# Reading an antibody interface with a PemK/MazF family toxin

The starting design was an antibody Fv modelled against a PemK/MazF family toxin from a type II toxin-antitoxin system. All structures and binding effects here were computed, and only experiments could confirm them.

Target sequence: MSFQQGDIVWVDFPFTDGTQTKPRPALVISNEVVNDTGDYILIQITSKVKKDGLSLELTSEDYQEAPLEIKSFIRFHKIFILNESLILSKKTAITKTFKEKVIDSILSLLK

Starting design: VH: EVQLVQSGAEVKKPGASVKVSCKASGYTFTDAYIHWVRQAPGQGLEWIGGINAHTGRKFYRRKFQGRVTMTADTSTSTVYMELSSLRSEDTAVYYCARQLLLEDNGFDYWGQGTLVTVSS VL: DVQVTQSPSSLSASVGDRVTITCRSSQSDPEGWARYFLSWYLHKPGKAPQLLIYEASKRLSGVPDRFSGSGSGTDFTLTISSLQPEDFATYYCQQSWYSSYTFGQGTKVEIK

The predicted pose of the binder on its target:
Amino acid sequence: MSFQQGDIVWVDFPFTDGTQTKPRPALVISNEVVNDTGDYILIQITSKVKKDGLSLELTSEDYQEAPLEIKSFIRFHKIFILNESLILSKKTAITKTFKEKVIDSILSLLK
Amino acid sequence: EVQLVQSGAEVKKPGASVKVSCKASGYTFTDAYIHWVRQAPGQGLEWIGGINAHTGRKFYRRKFQGRVTMTADTSTSTVYMELSSLRSEDTAVYYCARQLLLEDNGFDYWGQGTLVTVSS
Amino acid sequence: DVQVTQSPSSLSASVGDRVTITCRSSQSDPEGWARYFLSWYLHKPGKAPQLLIYEASKRLSGVPDRFSGSGSGTDFTLTISSLQPEDFATYYCQQSWYSSYTFGQGTKVEIK
């Protein structure tokens, strides 16, 4: 079993208070080359509005499956790696079209 | 058909250990967590901990940290929960329950329960 | 540990009555994700617990539509719109965030 590129997953961030973590949503952006190792490249999802130009809003049309009901944003500069042991479960997934938009936004930061 | 079949009732003395098994069938064993929940007489449900059958990652309620060990055997699709240093307060029915990783609908299937009696 | 407190601890009602049970979490939820980790269970003596509602409001397949859940943040409710004789049971809410799965103390529903 493995998570796939475009999945929105709940992740366990161990840095919060040392003894407790709370799940946060994140987008899997890595493909099977990385994912088959058991490591995943992810991007932060937040419910907080930011005005720095580094957010992509998720709308109902951007979900392949059931949308997050809370207005949510991809923070496309907030990229991180986690081992699968810190990925709790899959919540939903984004469309191929929106995935390409996210990847293009990331690439714009790296050229 | 999804089934979780637990080992039989146990009678133990204080200070001993107990190991309860939960054999899963009807789904891909590594697609889920298995959790353990107990109910002591006259009490509510109490979560003990869980194990990710895919990664082997364990989550224990703080109260049980140091006394509980959970393991998974993928070759037999079986999870074990061992509780040590037993006290009379550990007398309870112990349940295992499934939580899917890719279609998480909560604890959707439960074992039949295992009565563990700790008597002096 | 996160605590969840149910209210009431017990109640008596007649067939056909509307029953409401509440669950309150001790942890604030400023980001709004907690409702995705709130479930309701039914438990009858001698039987395994049975999942009714997950993600605060979603009915598990096969659960009658008289059962509904709602809420967000720290306050959640289970409603049985028209109580049936088979609904005599103890009901538990459960929160499953912070990697700490906590059940409420239970609400016993007795049929008059």

The prefixes H: and L: mark the binder's heavy and light chains, and unprefixed residues belong to the target. Numbering runs sequentially along each chain.

In CDR-L1, L:Trp33, L:Tyr36 and L:Phe37 gathered around the target's Trp10, while CDR-L3 lay along the loop from Gln20 to Pro23. The heavy chain met the N-terminal Met1 and Phe3 and the stretch from Glu84 to Lys90. Salt bridges joined L:Glu31 to Arg24, L:Arg35 to Glu69, and L:Glu55 to Lys91. Each variant was built on the running best, initially this design.

## 1. L:tyrosine 36 to arginine

Here arginine in CDR-L1 sharply lowered predicted binding. L:Tyr36 had rested against Trp10, Ile70 and Lys91 and hydrogen-bonded to the Glu69 backbone. The variant could not be placed reliably, perhaps because a flexible, positive side chain was a poor substitute for a ring next to Lys91.

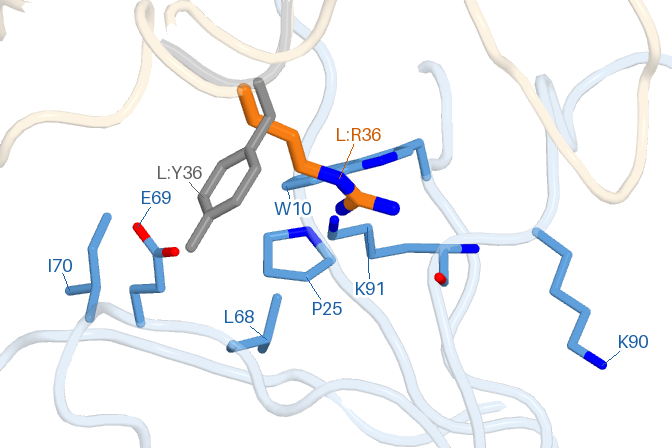
L:tyrosine 36 (gray) to arginine (orange), overlaid on the earlier pose, with target residues including Trp10, Ile70 and Lys91 in blue. The close-ups each come from a single predicted structure, whose polar contacts are dashed; only those that persist from model to model count as bonds in the text.

## 2. H:leucine 101 to isoleucine

The prediction for this CDR-H3 substitution was a probable improvement. Isoleucine kept leucine's contact with Met1 and its backbone hydrogen bond to Lys90, and also reached Phe3. Branching closer to the backbone may have fitted these nonpolar residues better. The variant became the running best.

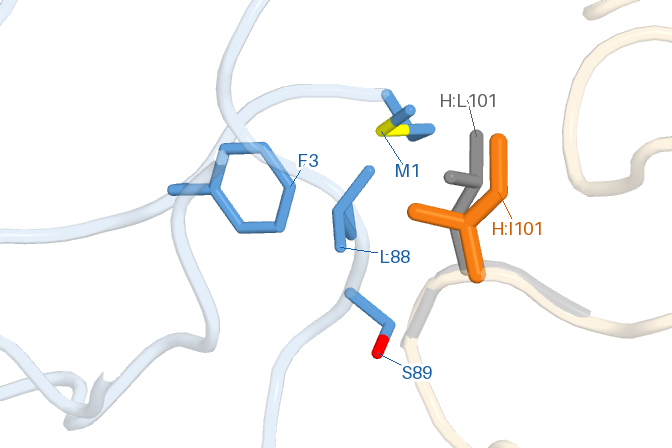
H:leucine 101 to isoleucine, beside target Met1, Phe3, Leu88 and Ser89.

## 3. L:tryptophan 33 to tyrosine and L:phenylalanine 37 to leucine

With both substitutions in place, the binder was predicted to fall far behind the running best. L:Trp33 had spanned Trp10, Pro25, Thr46, Ser47 and Ile70, while L:Phe37 had touched Trp10 and Pro23. No dependable pose emerged. Reduced aromatic surface around Trp10 was a plausible cause, but this variant could not separate the two effects.

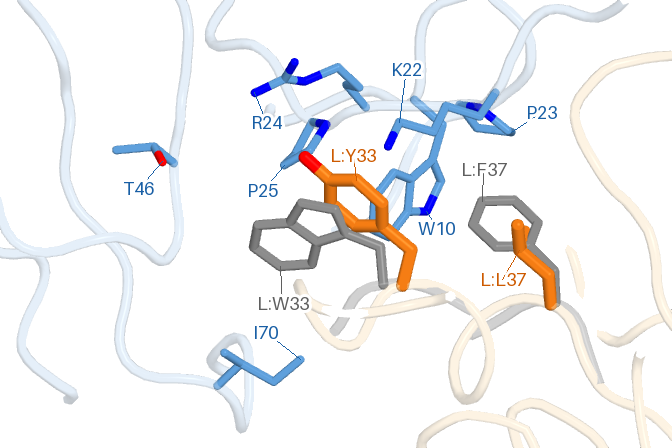
L:tryptophan 33 to tyrosine and L:phenylalanine 37 to leucine, overlaid on the earlier pose near target Trp10, Pro23 and Pro25.

## 4. H:glutamine 99 to arginine

For the binder carrying this arginine, modelled association was on par with the running best. Neither side chain made lasting contact with the target, so the added charge in CDR-H3 apparently found no partner. The running best stayed unchanged.

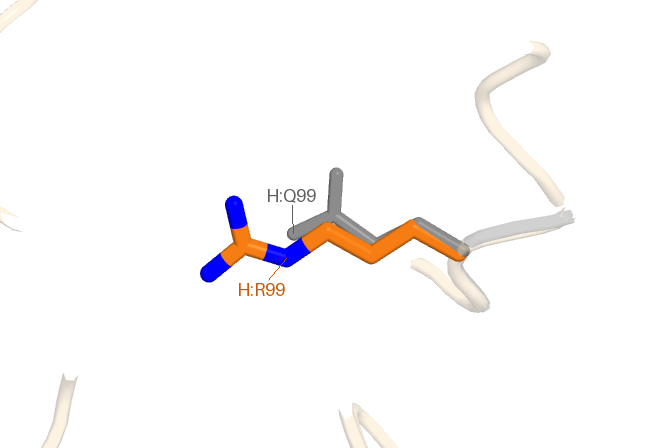
H:glutamine 99 to arginine, with no target residue near enough to draw.

## 5. H:aspartate 104 to phenylalanine

Here phenylalanine kept predicted binding steady. In the running best, H:Asp104 only grazed Ser89, whereas the ring lay against both Leu88 and Ser89. H:Ile101 also gained contact with Ser89, but H:Arg57 lost its packing against Ser85. These changes may have offset each other, and the substitution was not kept.

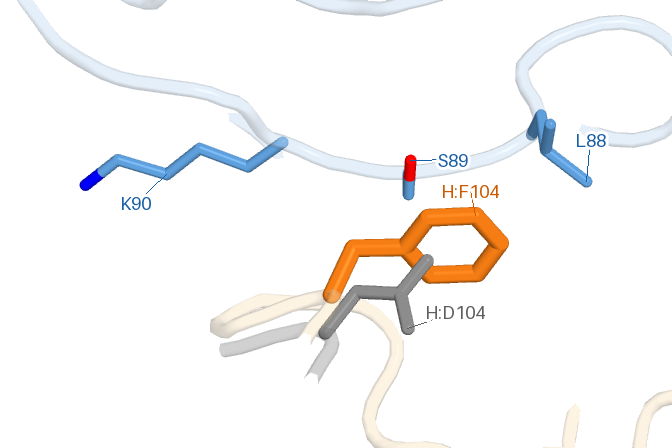
H:aspartate 104 to phenylalanine, beside target Leu88, Ser89 and Lys90.

## 6. L:tryptophan 97 to leucine

The computed verdict on this CDR-L3 substitution was a large impairment. Tryptophan had covered Lys22 and Pro23, but leucine reached only Pro23. A flat ring can lie along both a lysine's hydrocarbon stem and a proline, and leucine probably lacked the necessary breadth.

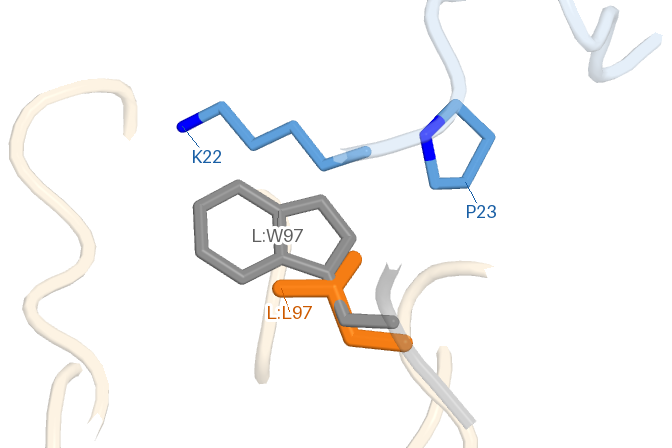
L:tryptophan 97 to leucine, beside target Lys22 and Pro23.

## 7. L:glutamine 27 to tyrosine

With tyrosine in place, the binder was predicted to match the running best. Glutamine had merely brushed Gln20, and tyrosine found no consistent partner, suggesting a peripheral position. L:Glu31 gained contacts with Thr46 and Ser47 without evident benefit, and the variant was set aside.

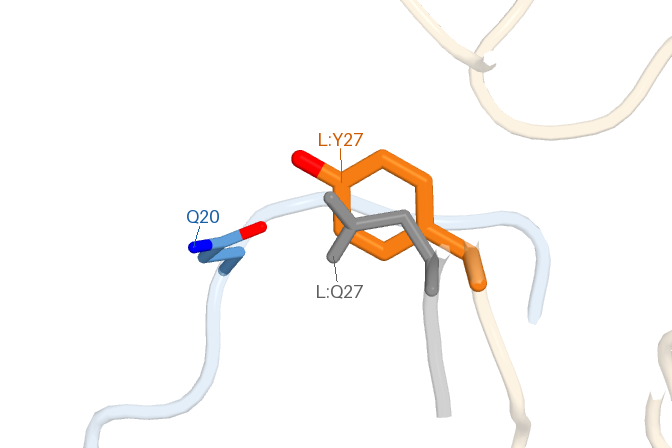
L:glutamine 27 to tyrosine, near target Gln20.

## 8. H:histidine 54 to leucine

For the binder carrying this CDR-H2 leucine, predicted association was disfavored relative to the running best. Histidine had leaned on Met1 and hydrogen-bonded to its backbone and to Glu84. Leucine's side chain cannot form such bonds and held no stable contact, which probably explained the decline.

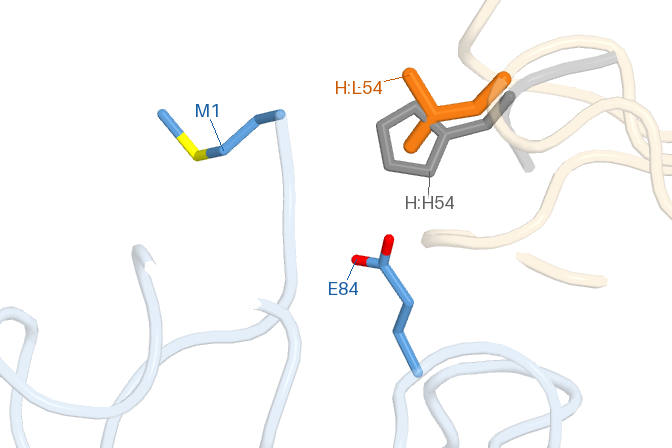
H:histidine 54 to leucine, near target Met1 and Glu84.

## 9. L:tyrosine 98 to arginine

Here arginine in CDR-L3 greatly lowered expected binding. The tyrosine had lain against Gln20 and Lys22, and the variant's placement was uncertain. Losing the ring, or bringing a positive charge near Lys22, may have been responsible.

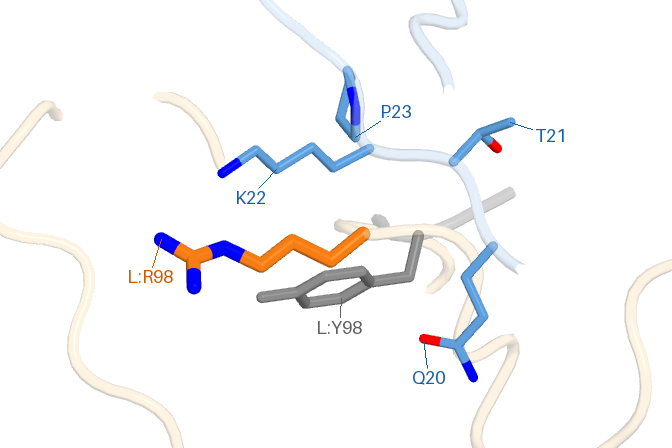
L:tyrosine 98 to arginine, with the target loop from Gln20 to Pro23.

## 10. L:phenylalanine 37 to leucine

The prediction for this leucine alone was a severe impairment. Without the ring that had met Trp10 and Pro23, the model settled on no convincing pose. This substitution could therefore have accounted for the loss in variant 3, leaving the effect of L:Tyr33 unknown.

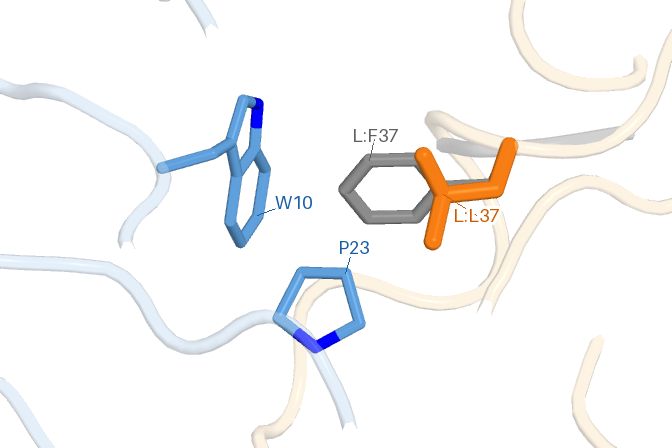
L:phenylalanine 37 to leucine, overlaid on the earlier pose beside target Trp10 and Pro23.

## 11. L:phenylalanine 37 to isoleucine

With isoleucine in place, the binder was predicted to underperform the running best by a wide margin. Again, no reliable pose was found. Since leucine and isoleucine are both nonpolar, Trp10 and Pro23 seemed to need the size or flat face of a ring as well as hydrophobicity.

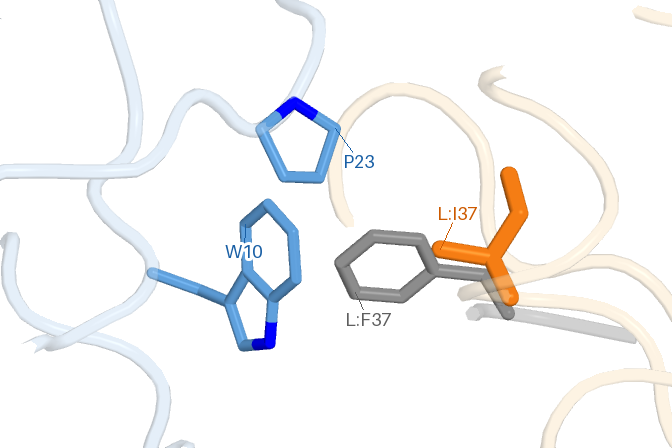
L:phenylalanine 37 to isoleucine, overlaid on the earlier pose beside target Trp10 and Pro23.

## 12. H:isoleucine 101 to glutamate

For the binder carrying glutamate here, modelled association was strongly disfavored relative to the running best. Isoleucine had nestled against Met1 and Phe3, whereas the variant had no well-defined placement. Burying a carboxylate among nonpolar side chains strips away its water with little compensation, a likely source of the penalty.

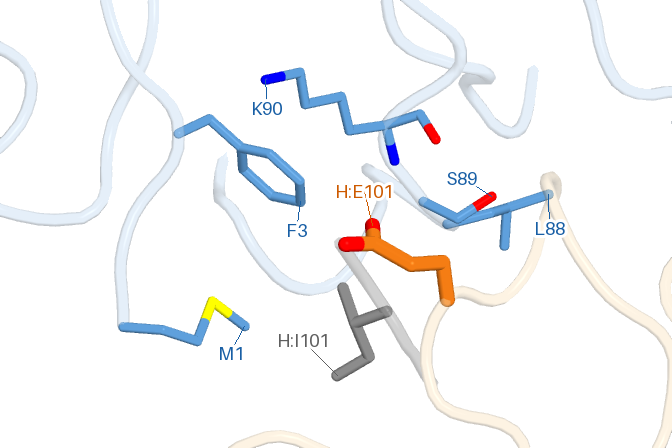
H:isoleucine 101 to glutamate, overlaid on the earlier pose near target Met1, Phe3 and Lys90.

## 13. H:glutamine 99 to arginine and H:leucine 100 to serine

Here the pair raised predicted binding. Neither original residue had engaged the target steadily. H:Arg99 now just reached Leu88, H:Ser100 skimmed Ser89, and L:Glu31 gained packing against Lys48, but these modest contacts did not clearly explain the gain.

Arginine alone had been neutral in variant 4, so the serine appeared to matter, either by itself or together with it. Both substitutions joined H:Ile101 in the running best.

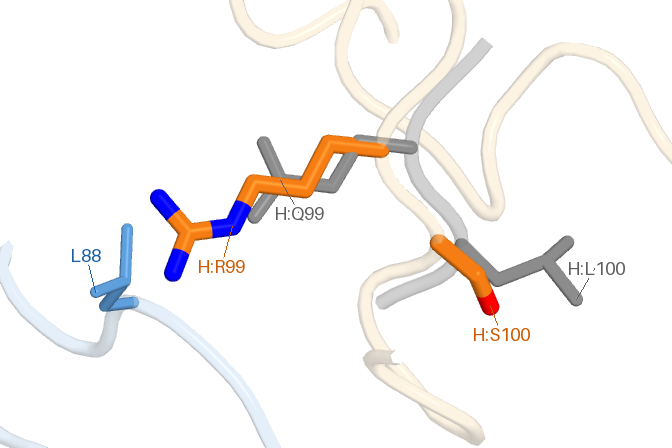
H:glutamine 99 to arginine and H:leucine 100 to serine, near target Leu88.

## 14. L:tryptophan 33 to leucine

The computed effect of this substitution was a large impairment. Leucine kept contact with Trp10 but gave up Pro25, Thr46, Ser47 and Ile70. L:Glu31 also lost its backbone hydrogen bond to Ser47 and its packing against Lys48, and L:Tyr36 no longer rested on Ile70. The broad indole ring probably both covered the target and braced its CDR-L1 neighbors.

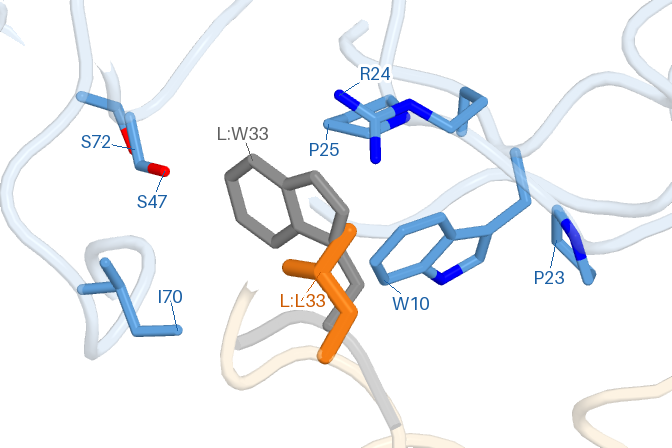
L:tryptophan 33 to leucine, among target residues including Trp10, Pro25, Ser47 and Ile70.

## 15. L:proline 30 to aspartate and L:phenylalanine 37 to valine

With these substitutions in place, the binder was expected to trail far behind the running best. Aspartate formed a salt bridge with Lys48 where proline had held no steady contact, and L:Glu31 gained hydrogen bonds to Thr46 and Ser47. Valine, however, lost Trp10 and Pro23, and L:Ser99 lost its hydrogen bond to the Thr21 backbone. Earlier replacements of L:Phe37 made valine the likelier cause, although neither substitution was tested alone.

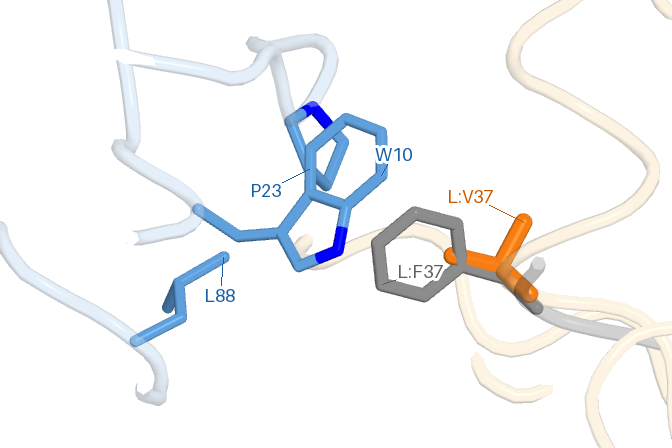
L:phenylalanine 37 to valine, with target Trp10, Pro23 and Leu88.

## 16. L:phenylalanine 37 to leucine

For the binder carrying this leucine on the updated running best, predicted association was again strongly disfavored. This time a pose was available, in which leucine touched Pro23 but missed Trp10. L:Ser99 also lost its bond to Thr21. New packing of L:Trp33 on Ile45, L:Glu55 on Lys91 and L:Tyr98 on Thr21 did not compensate, supporting the inference that the ring's contact with Trp10 mattered.

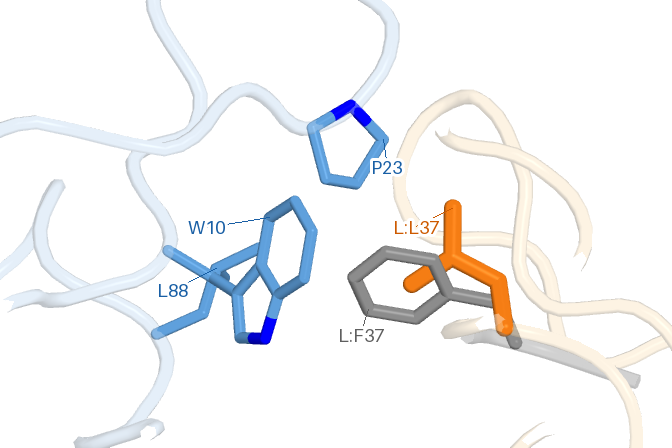
L:phenylalanine 37 to leucine, with target Trp10, Pro23 and Leu88.

## 17. L:tryptophan 97 to phenylalanine

Here phenylalanine raised predicted binding. It gave up tryptophan's hydrogen bond to the Pro23 backbone but, unlike leucine in variant 6, covered both Lys22 and Pro23. Elsewhere, L:Glu31 traded its Arg24 salt bridge for contacts with Thr46 and the Ser47 backbone, and L:Ser99 lost its bond to Thr21. An aromatic face seemed to be the requirement, though the contacts left unclear why the smaller ring did better. The substitution was kept.

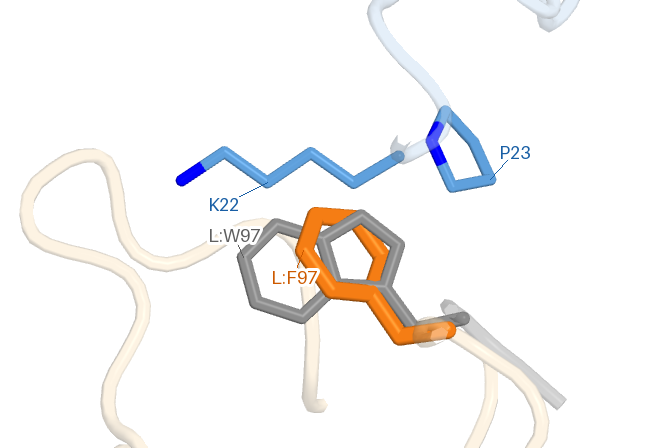
L:tryptophan 97 to phenylalanine, beside target Lys22 and Pro23.

## The resulting design and the target's preferences

Variant 17 was the best overall, with predicted binding far better than that of the starting design. It carried H:glutamine 99 to arginine, H:leucine 100 to serine, H:leucine 101 to isoleucine and L:tryptophan 97 to phenylalanine.

Final design: VH: EVQLVQSGAEVKKPGASVKVSCKASGYTFTDAYIHWVRQAPGQGLEWIGGINAHTGRKFYRRKFQGRVTMTADTSTSTVYMELSSLRSEDTAVYYCARRSILEDNGFDYWGQGTLVTVSS VL: DVQVTQSPSSLSASVGDRVTITCRSSQSDPEGWARYFLSWYLHKPGKAPQLLIYEASKRLSGVPDRFSGSGSGTDFTLTISSLQPEDFATYYCQQSFYSSYTFGQGTKVEIK

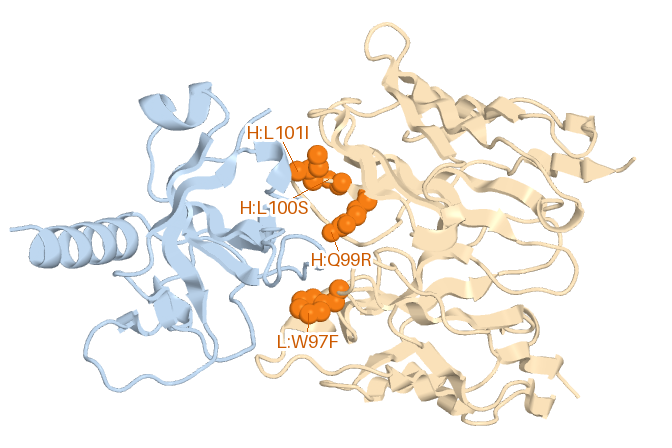
The final complex, with the target in pale blue, the binder in pale orange and side chains that differ from the start as orange spheres.

On the light chain, the predictions favored aromatic rings: L:Trp33, L:Tyr36 and L:Phe37 around Trp10, and L:Phe97 against Lys22 and Pro23. They also favored L:Tyr98 over arginine, although it showed no steady contact in the final model.

On the heavy chain, they favored the branched, nonpolar H:Ile101 against Met1 and Phe3, the hydrogen-bonding H:His54 beside Glu84, and H:Arg99 paired with H:Ser100. Adding rings in place of H:Asp104 or L:Gln27 brought no predicted gain.

The predictions argued against replacing the light chain's interface rings with aliphatic side chains or arginine, putting a negative charge in place of H:Ile101, or removing the polar ring of H:His54. New contacts elsewhere, even a salt bridge, did not make up for losing L:Phe37 beside Trp10.